# Shaping a minibinder for bacterial single-stranded DNA-binding protein

The starting design is a 75-residue minibinder with a short strand and three helices. It rests its strand and its first and third helices against the target, bacterial single-stranded DNA-binding protein.

Target sequence: MANYNKVILVGNLTRDPQLSYLPSQMAVVEFGMAINRTWKGADGQKREEVCFVDVRAYGKPAETINHYMAKGQQILVEGRLSFQQWQAQDGSKRSKHIVVVENFQFMGGPAANREAEPGATARPPIRTRGPQQGPAGGQEYPADNVPAPEEDVPQIGPEDDIPF

Starting design: GYYYNANSERYRREMYREIRKMQRIIRELMRRKGISPSREEVREFMRRGEELLRQGDPYQAMNTYYQLYEYVKRQ

A model of the two together, with the target as the first chain:
């Protein structure tokens, strides 16, 4: 009864969405949001504050967000806070909260993606922005690894934090 | 604008199915890399993921298995 976790945000993307695929082939999209707040201080001066938050969506919602959104565009997101922990390459433990999407609505409309050319497959959609280069075509790095089939491994890193 | 409910029954079923695929993939990757399922970090992620599934929260469970996958991949 005393549990509730819900986040509702309206803000602008701080970067183009980063689409990738889990090894199961489910889509994952990650992007940052900037949420601005303006008010008048006690001295009558206009004040501004910006909140930055990382957002993740899975499945068809992820593909839809990636298709229609680009840096700077406005989106409404409803979701839940999720605590992420990982170990950085230097061995240190890192953590952040992200929002995992449950519902969303485009506030700027689909105009950013309506410029897909009419019937022109000669204009690849990825040239206008990166729905992603993805993992640079078979990233598999060399590494001193055993021969693991890592081609289906997504390349989503938690390094996309937004510094102040 | 486009409104999408990612918590719909259709999307929830899809998420449970994908979680089972992720679990299999993680186990296979651990086997290939020689990572023990008894390693503390692996057990903690697995316990959390299973608890979230029991609670009916497949989005957080998938998010947890994704973290486990990333951990295993980087080993």

The binder's strand pairs with the target's backbone at Phe104 and Phe106. Helix 1 covers target Leu22, Pro23, Ser24 and Met26, while Asn63 in helix 3 hydrogen-bonds to target Arg56, Tyr58 and Ser82.

All structures here are computed, so every effect on binding is a prediction rather than a measurement. Each candidate is built from and compared with the reference, the best design so far.

## 1. What does K33L do in helix 1?

Predicted binding stays about the same, and the mutation is set aside. The pose shifts, but neither lysine nor leucine holds a steady target contact here, which may explain why losing the charge matters little.

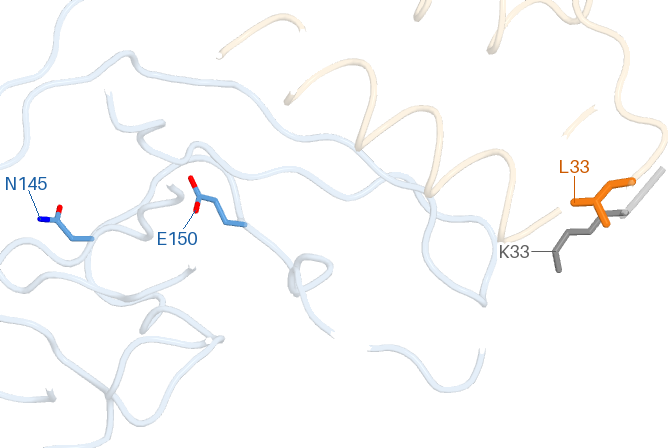
K33L with target Asn145 and Glu150; close-ups show the old side chain in gray, the new in orange and target residues in blue. Throughout, dashed lines are the polar contacts of just the one model drawn; the description keeps to bonds found in a majority of the models.

## 2. How do R13E, N63H, T64V and Y66F fare together?

This candidate is a poorer predicted binder and cannot be placed reliably. In the reference, binder Arg13 and Thr64 have no steady contacts, but Asn63 anchors a hydrogen-bond network and Tyr66 lies against target Leu22 and Arg56. A bulkier histidine may fit that network badly, though its effect is not isolated.

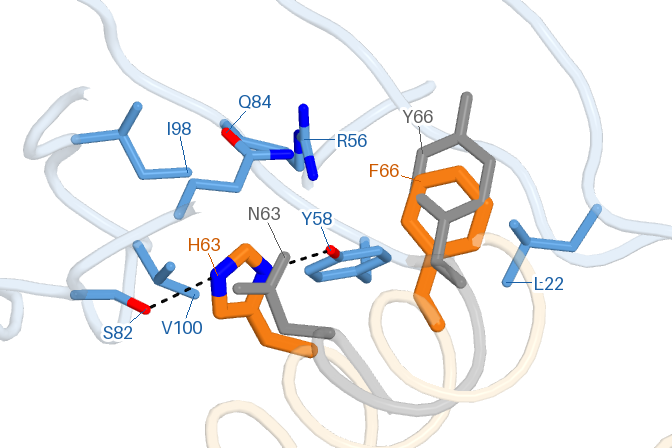
N63H and Y66F with target Leu22, Arg56, Tyr58 and Ser82.

## 3. What follows from Y2S in the strand?

Expected affinity is essentially unchanged, so the reference stays. Binder Tyr2 forms a backbone hydrogen bond with target Phe106, which serine only grazes. In the shifted pose, binder Tyr4 settles against Phe106 and binder Tyr3 against target Glu78, perhaps compensating.

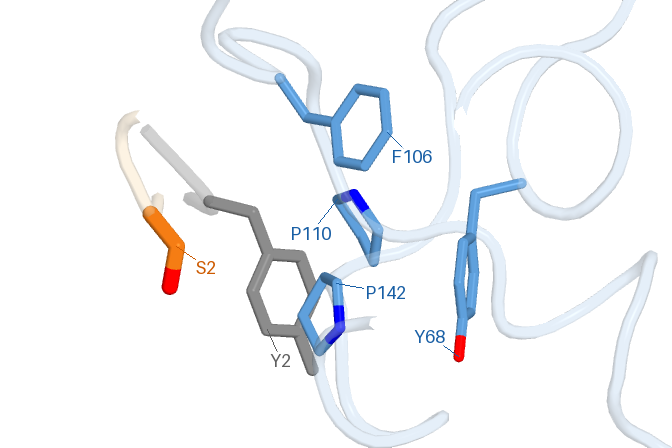
Y2S with target Tyr68, Phe106 and Pro110.

## 4. What happens with Y3H, M62V, Y69V and K73M?

The set is predicted to weaken binding, and no dependable pose emerges. In the reference, binder Tyr3 meets target Asn103, Met62 meets target Leu22 and Tyr58, and Tyr69 meets target Pro23; Lys73 has no steady partner. Valine is shorter and less suited to helices, so helix 3 may lose both reach and stability.

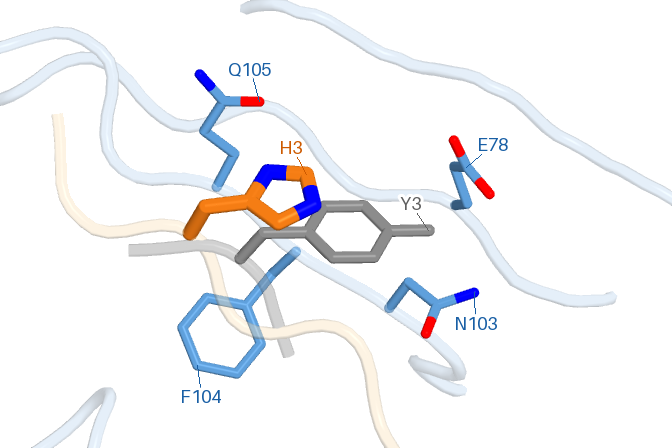
Y3H with target Glu78, Asn103, Phe104 and Gln105.

## 5. Where do Y2W, E14V, N63V and R74K lead?

The candidate is predicted to bind more weakly, with its placement uncertain. Binder Glu14 and Arg74 only skim the target beforehand, and Tyr2 bonds through its backbone. N63V is a plausible cause, since valine's side chain cannot hydrogen-bond to target Arg56, Tyr58 or Ser82.

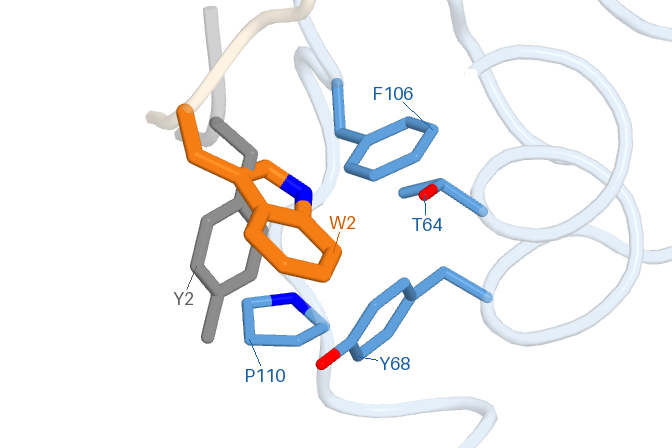
Y2W, laid onto the earlier design's pose, with target Thr64, Tyr68 and Phe106.

## 6. How does helix 3 respond to Q67V?

Predicted affinity holds about level, and glutamine is retained. Binder Gln67 leans on target Gln84, whereas valine, in a shifted pose, only brushes target Arg56, Gln84 and Gln85. The original contact seems to contribute little.

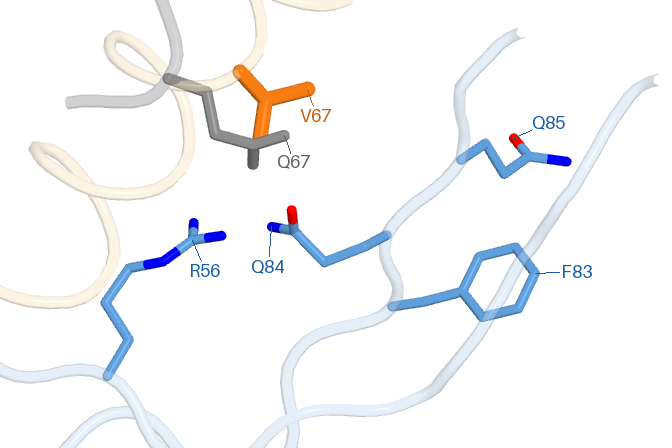
Q67V with target Arg56, Gln84 and Gln85.

## 7. What comes of A6F, E28R, F45Y and Y66D?

The modelled interface improves, and this candidate becomes the reference. In the loop after the strand, binder Ala6 touches target Pro61 and bonds to the Glu102 backbone; phenylalanine instead spreads across target Lys60, Pro61 and Phe104. Binder Asp66 keeps tyrosine's contact with target Leu22 and trades packing against Arg56 for a hydrogen bond to Tyr58.

Extra buried surface and a short polar side chain could both help, but neither is tested alone. Binder Arg28 and Tyr45 make little or no contact. As the pose shifts, binder Tyr59 reaches target Pro61 and binder Glu18 loses its bond to target Ser24.

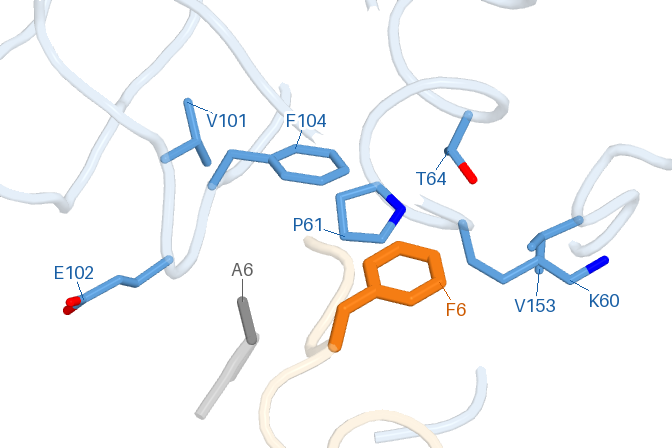
A6F with target Lys60, Pro61, Glu102 and Phe104.

## 8. What is the effect of Y2L, F6Y, M22G and E70D?

These mutations are expected to reduce affinity sharply, and they leave no trustworthy pose. Glycine removes the binder Met22 side chain that covers target Leu22, Pro23 and Ser24, and may loosen helix 1. Tyrosine also adds a hydroxyl to the largely nonpolar contact made by binder Phe6. Binder Tyr2 and Glu70, scarcely engaged in the reference, seem less likely causes.

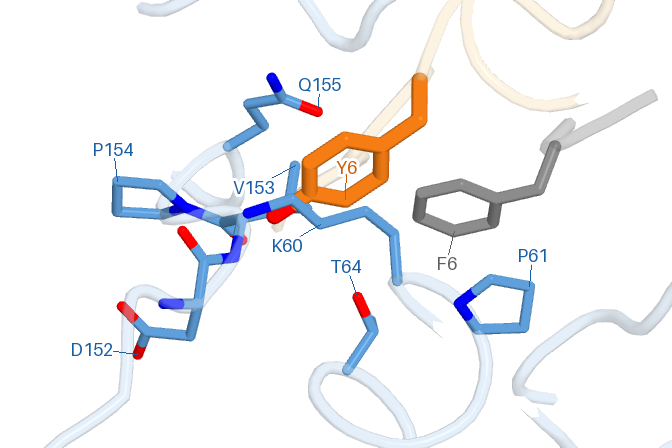
F6Y, laid onto the earlier design's pose, with target Lys60, Pro61 and Thr64.

## 9. How does the design fare with F6N, E14K, Y59W and N63S?

The modelled interface deteriorates. Binder Asn6 gains hydrogen bonds to target Glu102 and Asn103 but gives up the ring's packing against Lys60 and Phe104. Binder Trp59 loses tyrosine's contact with target Pro61, Ser63 lacks asparagine's hydrogen bonds, and position 14 remains peripheral. The shifted pose also costs binder Gln60 its bonds to target Val100 and Glu102. The new polar contacts apparently cannot repay these combined losses.

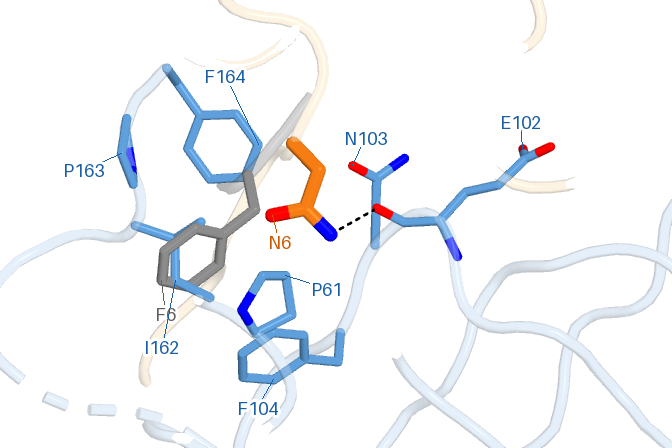
F6N with target Pro61, Glu102, Asn103 and Phe104.

## 10. What do Y2S, M46L and R48Q do together?

The result is a better predicted binder, and all three carry forward. In helix 2, Leu46 reaches the target's terminal Phe164, a nonpolar pairing that methionine does not make, while Gln48 loses arginine's faint touch on target Phe83. Binder Ser2 is barely engaged, but the strand pairing slides: binder Tyr4 now bonds with target Phe106, and binder Phe6 with target Phe104. Either the packing or the pairing might account for the gain.

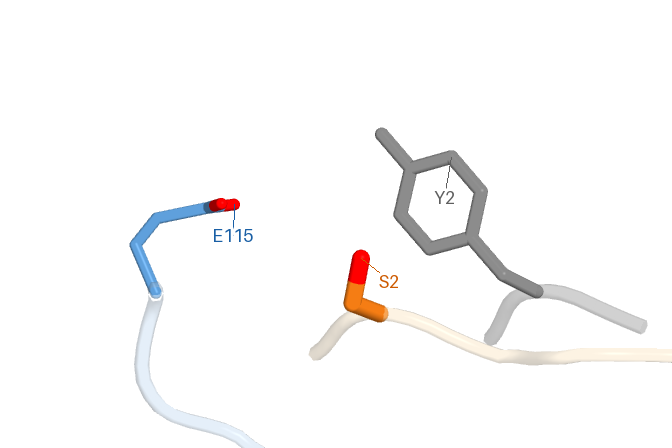
Y2S, with the old binder laid onto the new pose, and target Glu115.

## 11. What changes with R27V, R32L, K33H and Y45H?

Binding is predicted to weaken. In helix 1, Arg27 bonds to the backbone of target Asp160 and Ile162, and Arg32 rests on target Pro154. Their shorter replacements hold neither contact, suggesting a looser grip on the target's tail. Neither histidine finds a steady partner, and the strand slips back to its original pairing.

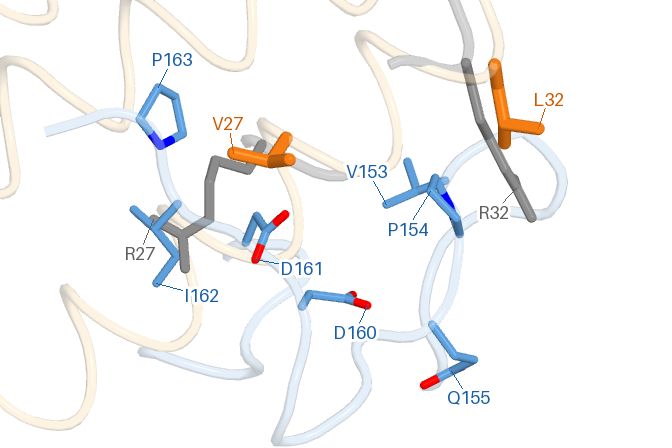
R27V and R32L with target Pro154, Asp160 and Ile162.

## 12. How do M22V, Y45A and Q60Y play out?

They yield a poorer predicted binder. Binder Val22 hardly reaches the target patch that methionine covers, and position 45 has little contact to lose. Binder Tyr60 bonds to the backbone of target Leu81 in place of glutamine's bonds to target Val100 and Glu102. The pose also moves and strand hydrogen bonds are lost, so the cost may be shared.

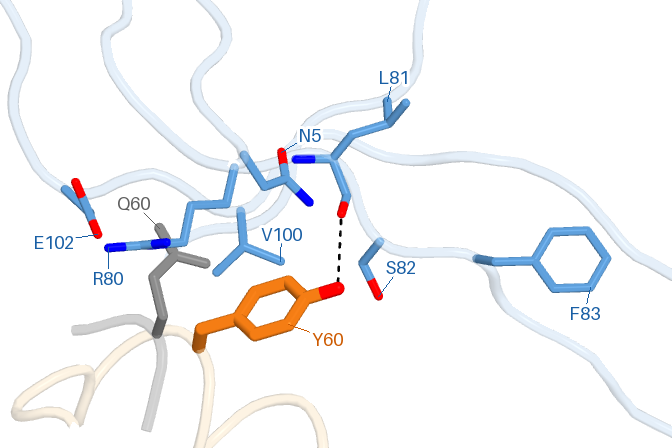
Q60Y with target Arg80, Leu81, Val100 and Glu102.

## 13. What results from N5E, M22L, L29R and D66W?

This candidate is predicted to bind far more weakly, and its position is unresolved. In the reference, binder Asp66 bonds to target Tyr58 and forms salt bridges with Arg56 and Arg129. Tryptophan removes that charge and may crowd the site. The other mutations could disturb packing by binder Asn5 on target Gln105, Met22 around target Pro23, and Leu29 on target Pro154.

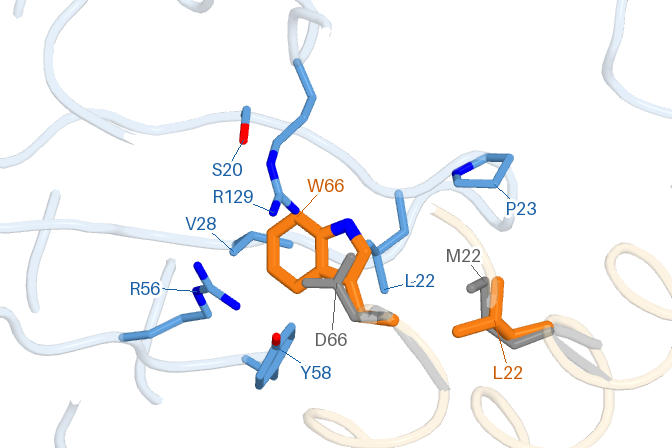
D66W and M22L, laid onto the earlier design's pose, with target Leu22, Arg56, Tyr58 and Arg129.

## 14. What about E18P, N63L and D66N?

The modelled interface deteriorates severely, with no convincing pose. Proline probably distorts helix 1 where binder Glu18 meets target Met26. In helix 3, Leu63 cannot make side-chain hydrogen bonds and Asn66 lacks aspartate's charge, so both may suit target Arg56 less well.

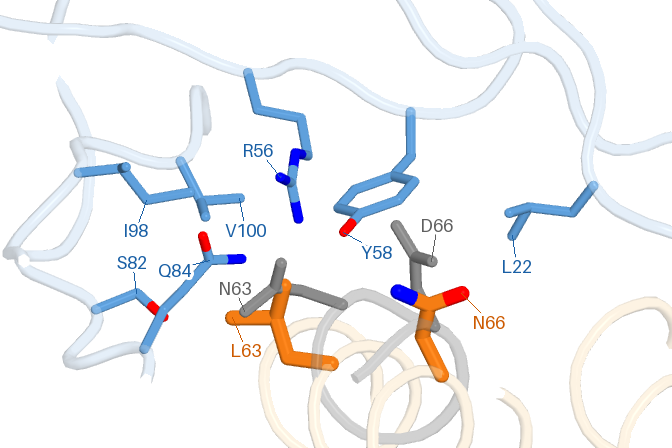
N63L and D66N with target Arg56, Tyr58 and Ser82.

## 15. What does D57A do in the loop before helix 3?

This mutation is expected to enhance affinity, and it joins the reference. Binder Asp57 forms a salt bridge with target Arg80 but also sits near the negatively charged target Glu102. Alanine only grazes Arg80, so relief from repulsion may outweigh the lost bridge. The strand also pairs anew, with binder Ser2 bonding to target Phe106, and binder Tyr3 gains a hydrogen bond to target Glu78.

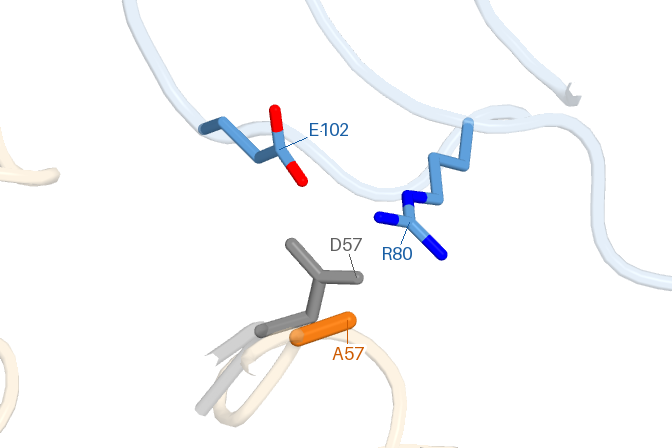
D57A with target Arg80 and Glu102.

## 16. How does N63S fare alone?

Predicted binding is much the same, and asparagine stays. Serine gives up the bonds to target Arg56, Tyr58 and Ser82, but still touches Tyr58 and bonds to Gln84. Binder Gln67 adds bonds to the backbone of target Phe83 and Gln85. A small polar residue seems to let the network rearrange, which suggests N63S alone does not explain candidate 9.

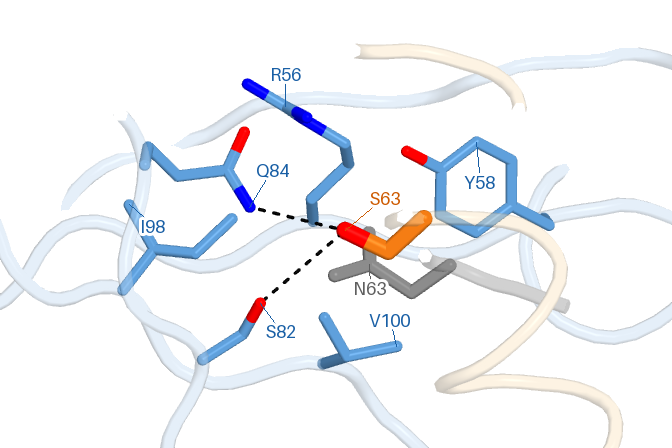
N63S with target Arg56, Tyr58, Ser82 and Gln84.

## 17. Where do R27V, L29I and M62L take the design?

It becomes a far poorer predicted binder. Binder Leu62 keeps methionine's contacts with target Leu22 and Tyr58 but misses Met26. As the pose shifts, binder Met15 leaves target Tyr58 and binder Met22 leaves target Ser24, although Val27 and Ile29 gain contacts with the target's tail. Branched leucine may fit less well than flexible methionine, but the contacts do not fully explain so large a drop.

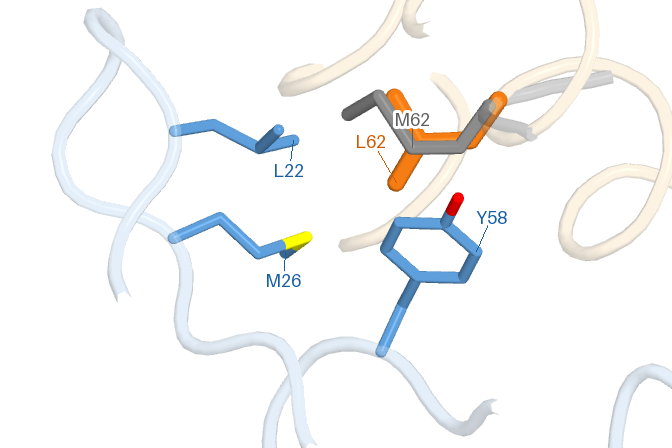
M62L with target Leu22, Met26 and Tyr58.

## 18. What happens with E18K, Q55Y, D66Y and Q67H?

Together they are predicted to weaken binding greatly. Binder Tyr55 loses glutamine's hydrogen bond to target Arg80, and Tyr66 loses aspartate's to target Tyr58. Binder Met22 and Met62 also let go of target Pro23 and Leu22, respectively. Binder Lys18 still meets target Met26 and His67 gains a bond to target Arg56, apparently too little to compensate.

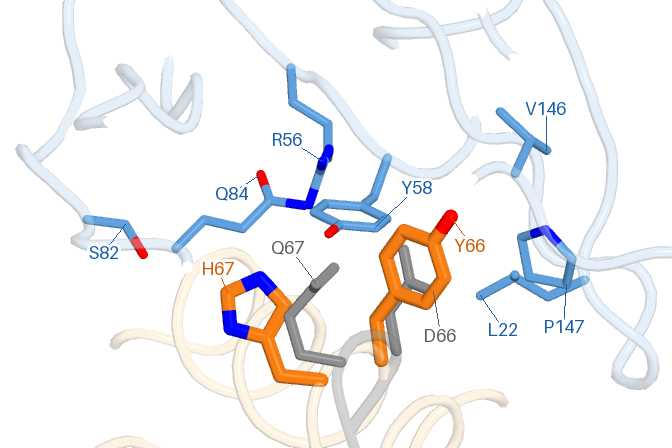
D66Y and Q67H with target Leu22, Arg56, Tyr58 and Gln84.

## What does this target want from a binder?

Candidate 15 is the best overall and is predicted to bind far more tightly than the start, with a confidently modelled interface. It carries Y2S, A6F, E28R, F45Y, M46L, R48Q, D57A and Y66D.

Final design: GSYYNFNSERYRREMYREIRKMQRIIRRLMRRKGISPSREEVREYLRQGEELLRQGAPYQAMNTYDQLYEYVKRQ

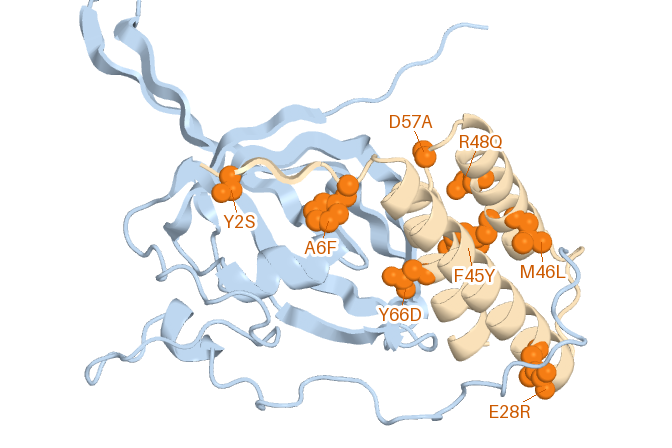
The final complex, with the target in pale blue, the binder in pale orange and side chains that differ from the start as orange spheres.

The predictions favor a binder strand that pairs with target Phe104 and Phe106, followed by phenylalanine at position 6 against target Lys60, Pro61 and Phe104. They favor flexible, nonpolar methionines at binder positions 15, 22 and 62 over the patch around target Leu22, Met26 and Tyr58, and leucine at 46 against target Phe164.

In helix 3, the models prefer polar side chains of modest size: Gln60 for target Val100 and Glu102, asparagine or serine at 63, and Asp66 beside target Tyr58. Neutral alanine is preferred to aspartate at binder position 57, near target Glu102.

The predictions argue against shortening or branching the side chains at binder positions 22 and 62, placing bulky or nonpolar residues at 63, putting aromatic rings at 66, or introducing glycine or proline into helix 1. Most of these preferences are inferred from grouped mutations; only D57A gives a predicted gain in isolation.